Student: What chemical problem does this site on the papillomavirus protein E6 pose?

Tutor: Its helices expose greasy and aromatic side chains, while the neighbouring strands and loops carry several arginines. A binder has to cover a nonpolar surface and also accommodate the charges beside it. All the structures and changes in binding we discuss are computed, not measured.

Student: The target sequence is: MPDNAFTSLSCLWCKNKLKRVDALRCELKDIQPVTRDGFVFAACTGCLELALWMERNVFPGIVVHPGDCSSNPPWITSLRIRCMYCGAKLTADEKDRHRYFEEPYVSFRGRVRGRCYDCCRDGTRPQYKQGASE

The starting binder, a 65-residue minibinder, is: GSEESEEELIKEALEFIKSSKQALGDDMSEEEKKKLIEFIVKIMKENGMSLPELIENFGSIILEQ

Co-folded model of the target and the binder:
């Protein structure tokens, strides 16, 4: 696999050097490197998904309606929305899927999350379901 | 020392997972619980964080961008 900007970085959470496949995934997900204590970090796939799992289980989810059927509003089209399961940045087409199927976004910690195509097709990663009736 | 033992960290992480009430339609298997406990404990040890500090620092700038 070719080198990229992430090849030499370590994971923010586990501190392990990124495997080459994780460096590629950071590029594909448009992960932004962060500086902490003078070192630059990224995220390995396992830690990223576990961090997102923790987010969903620690913080209340607030349903965010995907807009009307005709088009996405500017605040959705301009907003960086990451998948709640894998952290990939949603494309315009993936935002269109939320709108077409009326699948809600969810806000955790004030951050809007959705589902990317791959996670939507994964049978174990359901759309956000606000708790059953109280 | 005065720092929490690994056993105490594991117990704390386990109690945190048990007390979690938010689910996205998932039930967590015993294997998934083990992986999550290992993740939480590893992060606390690697960063010198308590569990409350980890929770407050969760969603570092990586997840916010």
């Amino acid at each position: 696999m070719p080198d990229n900007a992430f090849t030499s970085l370590s994971c923010l959470w586990c501190k392990n050097k990124l495997k080459r496949v994780d460096a590629l995934r950071c590029e594909l997900k448009d992960i932004q490197p962060v500086t902490r204590d003078g070192f630059v970090f990224a995220a390995c796939t396992g830690c990223l998904e576990l961090a997102l799992w923790m987010e969903r289980n620690v913080f209340p989810g607030i349903v965010v309606h995907p807009g009307d059927c005709s088009s996405n509003p500017p605040w959705i089209t301009s907003l960086r929305i990451r998948c709640m399961y894998c952290g990939a940045k949603l494309t315009a087409d993936e935002k269109d899927r939320h709108r077409y199927f009326e699948e809600p976004y969810v806000s955790f910690r004030g951050r809007v999350r959705g589902r990317c195509y791959d996670c939507c097709r994964d049978g174990t990663r359901p759309q956000y379901k606000q708790g059953a009736s109280e | 020392g005065s720092e929490e033992s690994e056993e105490e960290l594991i117990k704390e992480a386990l109690e945190f997972i048990k007390s979690s009430k938010q689910a996205l339609g998932d039930d967590m298997s015993e294997e998934e619980k083990k992986k999550l406990i290992e993740f939480i404990v590893k992060i606390m040890k690697e960063n010198g964080m308590s569990l409350p500090e980890l929770i407050e620092n969760f969603g570092s700038i990586i997840l916010e961008q």

Each round mutates the best design so far, the template. True or false: F16->K with L54->V would favor binding.

Tutor: False; they are predicted to disfavor it. Binder F16 rests against target V58, and binder L54 against target M54. The variant has no reliable pose. Adding charge at one greasy contact and shortening another could both hurt, but I can't separate them.

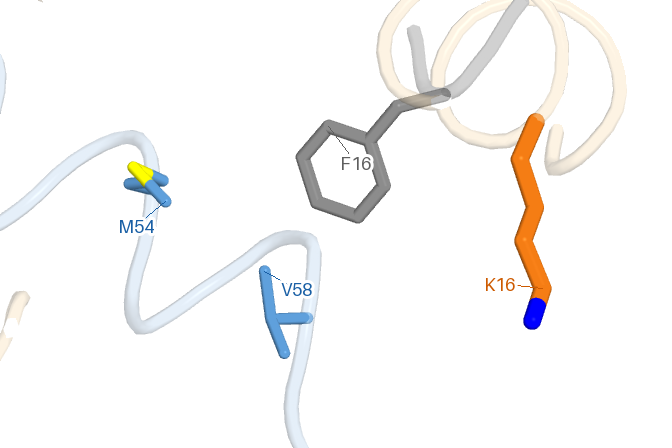
F16->K laid onto the earlier pose near target M54 and V58, with the old side chain gray, the new one orange and target residues blue. Each close-up shows one of several predicted models, with close polar atoms joined by dashes; only those that persist from model to model count as bonds in the text.

Student: After D26->N, does the binder bind more or less avidly?

Tutor: Apparently neither; predicted binding is about the same, and the template stays. This loop aspartate has no lasting contact to lose, though the variant's pose is too uncertain to say what asparagine does.

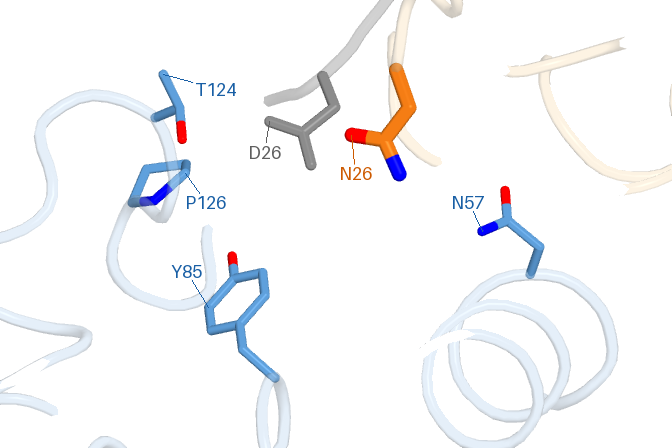
D26->N laid onto the earlier pose, near target N57, Y85, T124 and P126.

Student: With F39->L, does the binder become less sticky?

Tutor: No, it is predicted to be far stickier, and this becomes the template. In helix 2, phenylalanine touches target W13, C47, L50, A51 and M54; leucine touches G46, C47 and L50. The pose shifts, bringing binder F16 onto target W53, and binder S20 and Q22 to target N57. The smaller side chain may let the whole binder settle better.

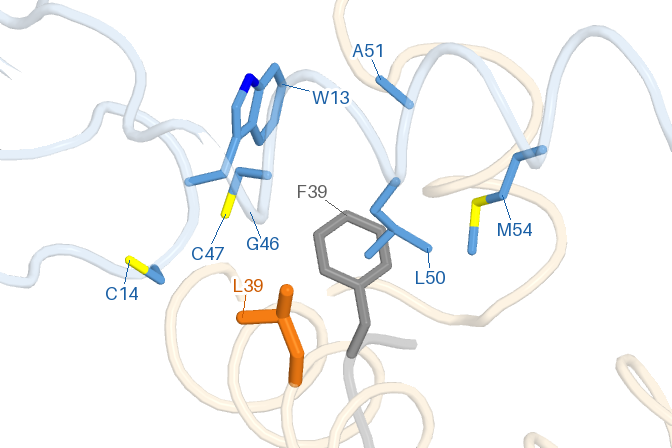
F39->L among target W13, G46, C47, L50, A51 and M54.

Student: What verdict would you give L39->K, K42->E and E46->D together?

Tutor: Unfavorable; modelled binding goes down. Lysine at 39 keeps target L50 but loses G46 and C47. Position 42 leaves target C14, and the shorter acid at 46 loses target K15, only grazing W13 and C14. Helix 2 seems to loosen, with no single mutation clearly responsible.

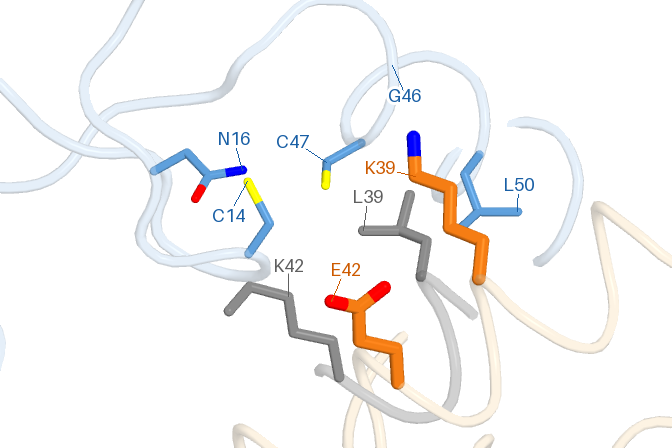
L39->K and K42->E near target C14, N16, G46, C47 and L50.

Student: Should I expect I40->T to boost binding?

Tutor: No, expect a decline. This helix 2 isoleucine touches target L50 and M54, whereas threonine keeps only M54, and binder F16 slips off target W53. A smaller, hydroxyl-bearing side chain probably covers this greasy patch less well.

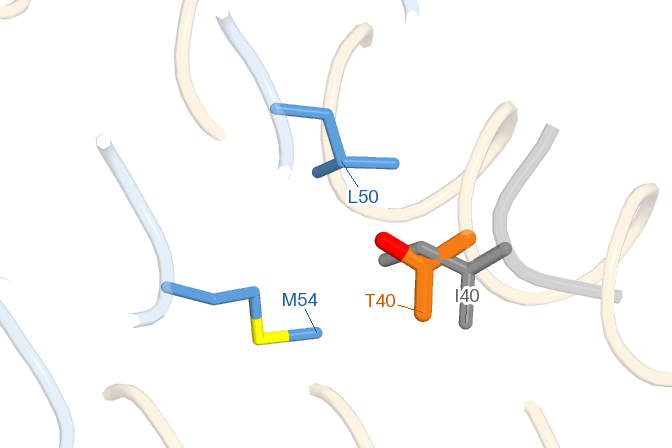
I40->T beside target L50 and M54.

Student: True or false: I43->M would favor binding.

Tutor: False; the prediction is weaker binding. One helical turn along, isoleucine meets target W13, C14 and C47. Methionine trades C14 for L50, while binder F58 loses C47 and L50. The longer chain may intrude on its neighbour's space.

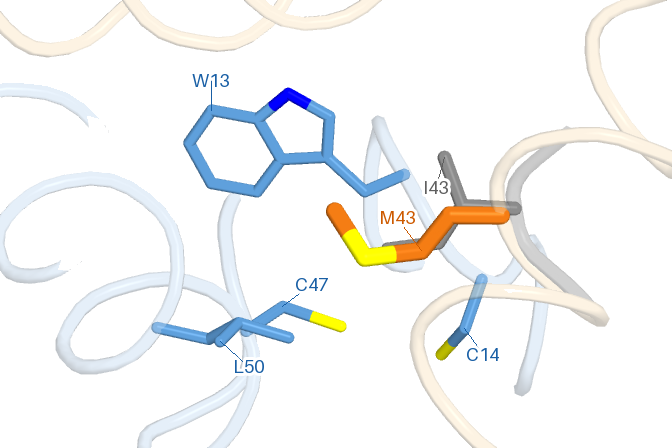
I43->M among target W13, C14, C47 and L50.

Student: After E56->D, is binding more or less avid?

Tutor: It looks unchanged in the prediction, so the template stays. Either helix 3 residue hydrogen-bonds to target R109 through the backbone, which may be why side-chain length matters little.

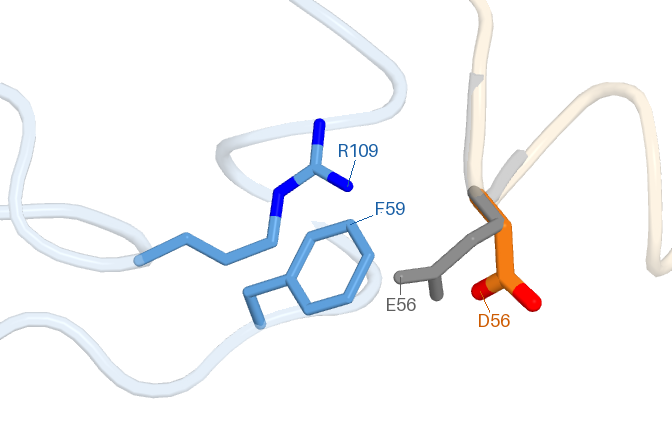
E56->D near target F59 and R109.

Student: With D27->G, L36->I and L54->G, does the binder become less sticky?

Tutor: Yes, far less, by prediction. Binder D27 has no stable contact, but L36 lies against target L50 and W53, and L54 against target M54. No dependable pose emerges for the variant. Glycine removes a side chain and tends to destabilize helices, so position 54 is a suspect, though it isn't tested alone.

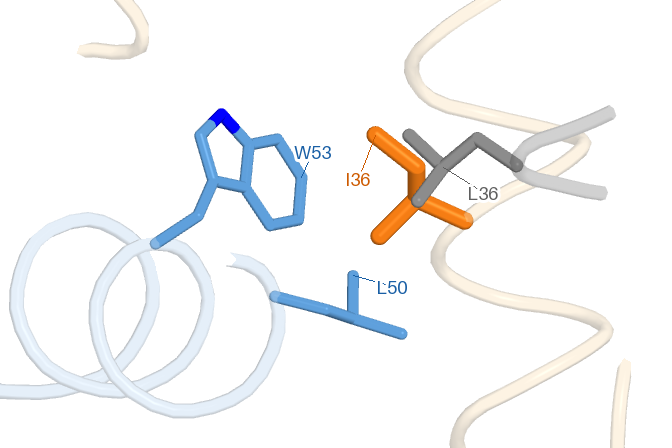
L36->I beside target L50 and W53.

Student: What is your verdict on D26->E with L36->A?

Tutor: Favorable; computed binding rises greatly, and both mutations enter the template. Binder D26 by now forms a salt bridge with target R56, and glutamate keeps it. Alanine at 36 gives up target W53 and only brushes L50. The contacts don't explain the gain; longer reach at 26 or less crowding at 36 are possibilities.

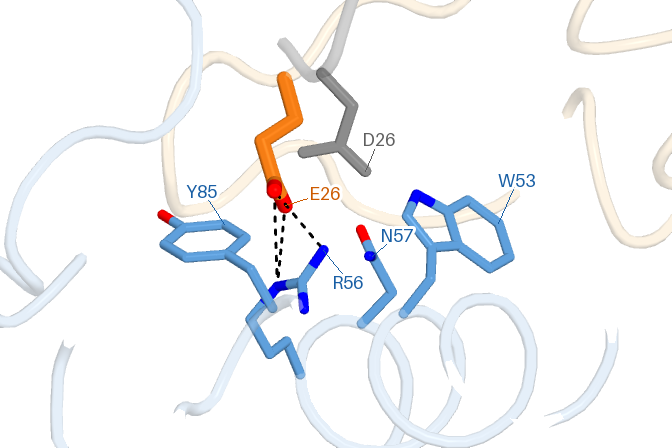
D26->E with the old binder laid onto the new pose, near target W53, R56, N57 and Y85.

Student: Should I expect a boost from N57->F, G59->M and S60->N?

Tutor: Yes, a boost is predicted, and all three are carried forward. Binder N57 has no steady partner, whereas phenylalanine lies against target W13 and adds a backbone hydrogen bond to it. Binder G59 only skims target W13 and A51; methionine reaches target M54, E55, F59 and R109, with a backbone hydrogen bond to R109. Position 60 stays out of contact. Helix 3 plausibly gains by covering more surface, though the credit belongs to the group.

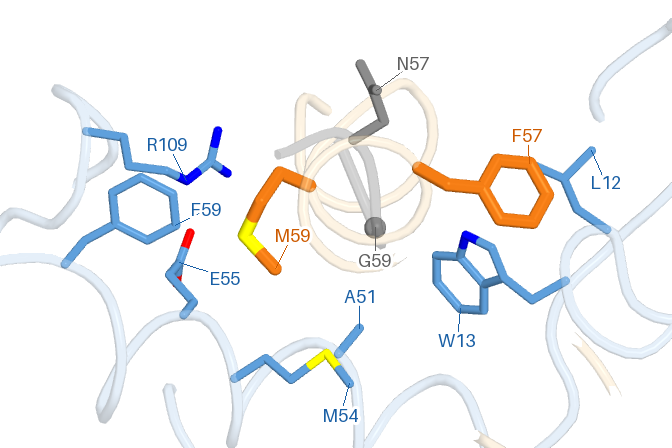
G59->M and N57->F among target W13, A51, M54, E55, F59 and R109.

Student: True or false: G25->K would favor binding.

Tutor: False; it is predicted to disfavor it strongly. The loop glycine has no regular contact, while lysine lands near the like charge of target R125. The pose shifts, and the salt bridge from binder E26 to target R56 breaks. Repulsion may contribute, or the loop may need glycine's unusual backbone freedom.

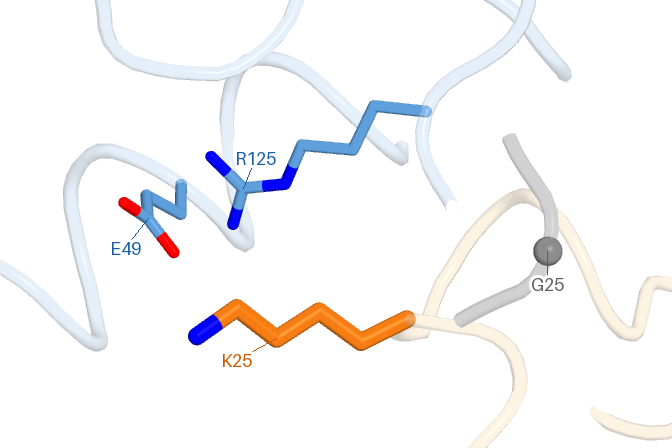
G25->K with the old binder laid onto the new pose, near target E49 and R125.

Student: After S20->M, E46->V and F58->M, is binding more or less avid?

Tutor: Apparently neither; modelled binding holds level, and the template stays. Methionine at 20 keeps target W53 and N57, and methionine at 58 keeps target W13, C47, L50, A51 and M54. Position 46 goes from grazing target C14 to resting on C14 and K15, but binder I17 and I55 lose contacts. Gains and losses may cancel.

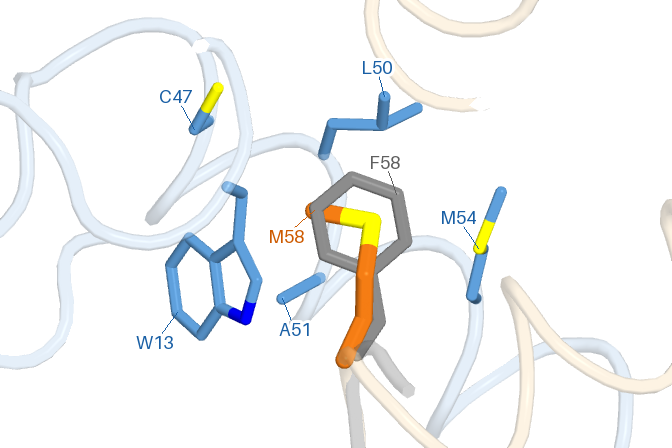
F58->M among target W13, C47, L50, A51 and M54.

Student: Is the variant with K18->E, G25->K and F58->M less sticky?

Tutor: Yes, it is predicted to be. Positions 18 and 25 make no lasting contact before or after, and 58 again keeps its partners. Binder M59 loses its hydrogen bond to target R109. G25->K is a natural suspect, given its effect alone, but K18->E is untested by itself.

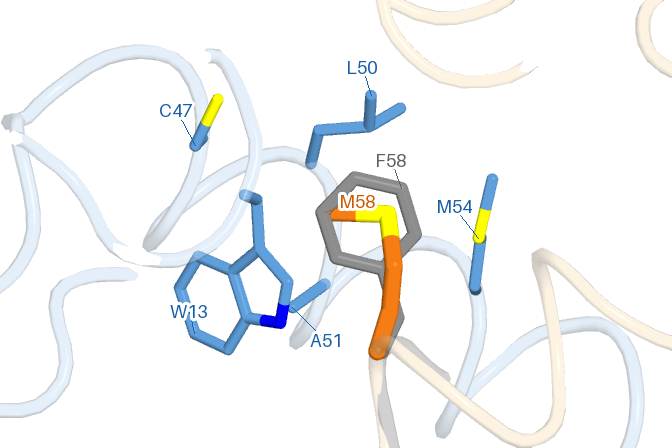
F58->M beside target W13, C47, L50, A51 and M54.

Student: What verdict does Q65->G get?

Tutor: Unfavorable; predicted binding drops. The binder's terminal glutamine lies against target Q32 and hydrogen-bonds to its backbone and to target R82. Glycine manages only backbone bonds, to target R80 and R82. The amide side chain probably helps anchor the tail.

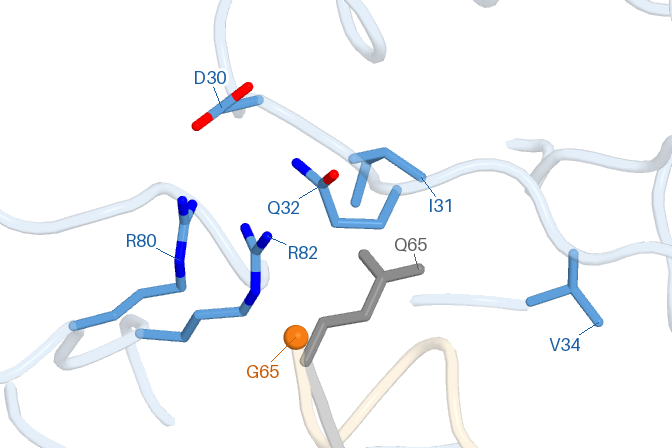
Q65->G near target D30, Q32, R80 and R82.

Student: Should I expect A23->S, I55->Y and E64->D to boost binding?

Tutor: No, expect a steep decline. Binder A23 just grazes target N57, I55 sits against target V58 and F59, and E64 forms a salt bridge with target R111. The variant cannot be placed with confidence. Tyrosine might be too bulky or aspartate too short, but both are guesses.

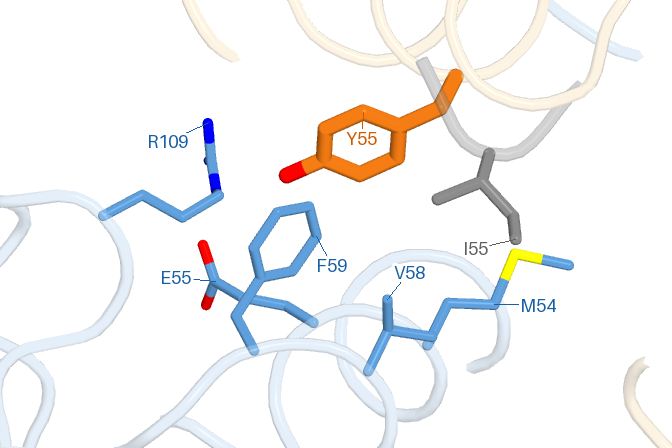
I55->Y laid onto the earlier pose, near target M54, E55, V58, F59 and R109.

Student: True or false: I17->E would favor binding.

Tutor: False; computed binding falls sharply. This helix 1 isoleucine lies against target W53, and glutamate abandons it. The pose moves, and binder M28 leaves W53 too. A carboxylate is probably a poor partner for the tryptophan's nonpolar face.

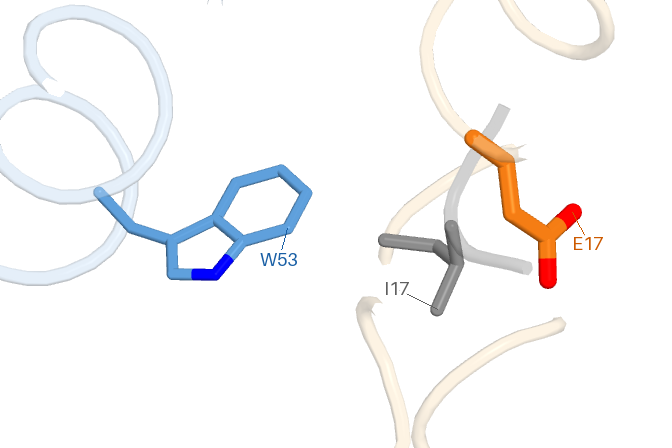
I17->E beside target W53.

Student: After I17->V with G25->K, is binding more or less avid?

Tutor: Far less avid, the prediction suggests. Valine still touches target W53, lysine merely brushes target T124, and hydrogen bonds to target R109 and Q32 disappear elsewhere. Valine can't be judged in this company. Every G25->K variant is predicted weaker, yet only one shows the approach to target R125, so loop shape may be the better explanation.

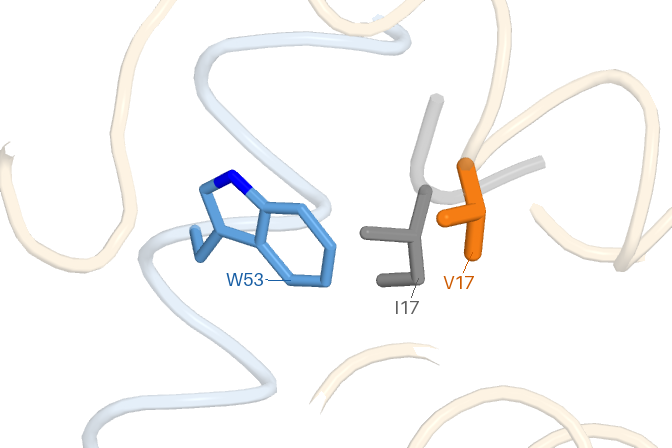
I17->V beside target W53.

Student: Does S20->M with E64->A make the binder less sticky?

Tutor: Yes, far less in the model. Position 20 keeps target W53 and N57, but alanine at 64 loses the salt bridge to target R111 and touches Q32 instead. The pose shifts, also breaking the bridge to target R56. Since S20->M appeared in a neutral combination, I suspect the missing glutamate, without proof.

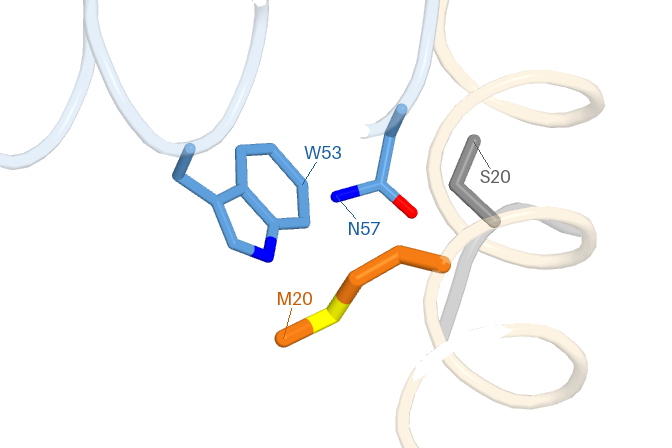
S20->M beside target W53 and N57.

Student: And the verdict on M59->F?

Tutor: Unfavorable; predicted binding goes down. The ring keeps methionine's neighbours and adds target A51, but the backbone hydrogen bond to target R109 is lost, and binder I55, F58 and L63 give up contacts. A rigid ring may fit less easily here than a flexible chain.

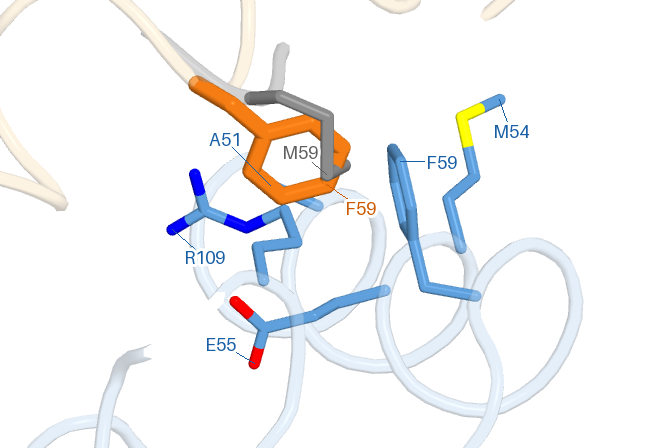
M59->F among target A51, M54, E55, F59 and R109.

Student: Which design is best overall?

Tutor: The template carrying D26->E, L36->A, F39->L, N57->F, G59->M and S60->N. It is predicted to bind far better than the start, with a confidently modelled interface.

Its sequence is: GSEESEEELIKEALEFIKSSKQALGEDMSEEEKKKAIELIVKIMKENGMSLPELIEFFMNIILEQ

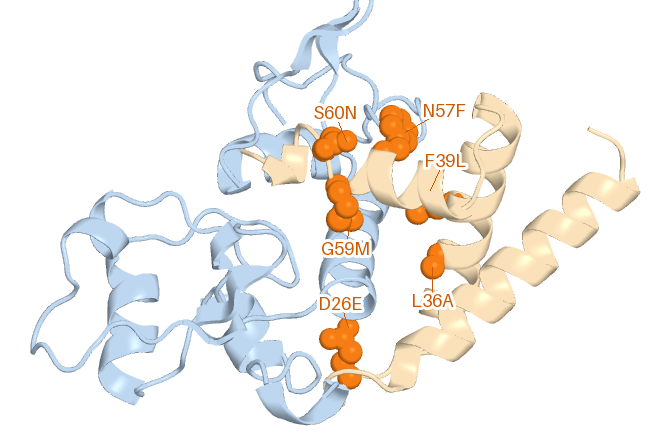
The final complex, with the target pale blue, the binder pale orange and side chains that differ from the start as orange spheres.

Student: What does this target want from a binder?

Tutor: The predictions favor a fitted nonpolar core. Binder F16 and I17 cover target W53, while leucine at 39 and isoleucines at 40 and 43 cover the patch around target W13, L50 and M54. Helix 3 adds I55, an aromatic F57, a large nonpolar residue at 58 and a flexible M59, and the tail's I61, I62 and L63 extend the cover. At the edges, the predictions favor glutamates at 26 and 64, facing target R56 and R111, and glutamine at 65 for target Q32 and R82. Glycine suits 25 and alanine seems to suit 36, though the choices at 26, 36, 57 and 64 rest on combined mutations.

They disfavor lysine at 25, charged or polar replacements in the core, and stripping the tail's polar side chains. Bulk alone is no guide either: phenylalanine at 39 or 59 touches more of the target, yet is predicted to bind less well than leucine or methionine, respectively.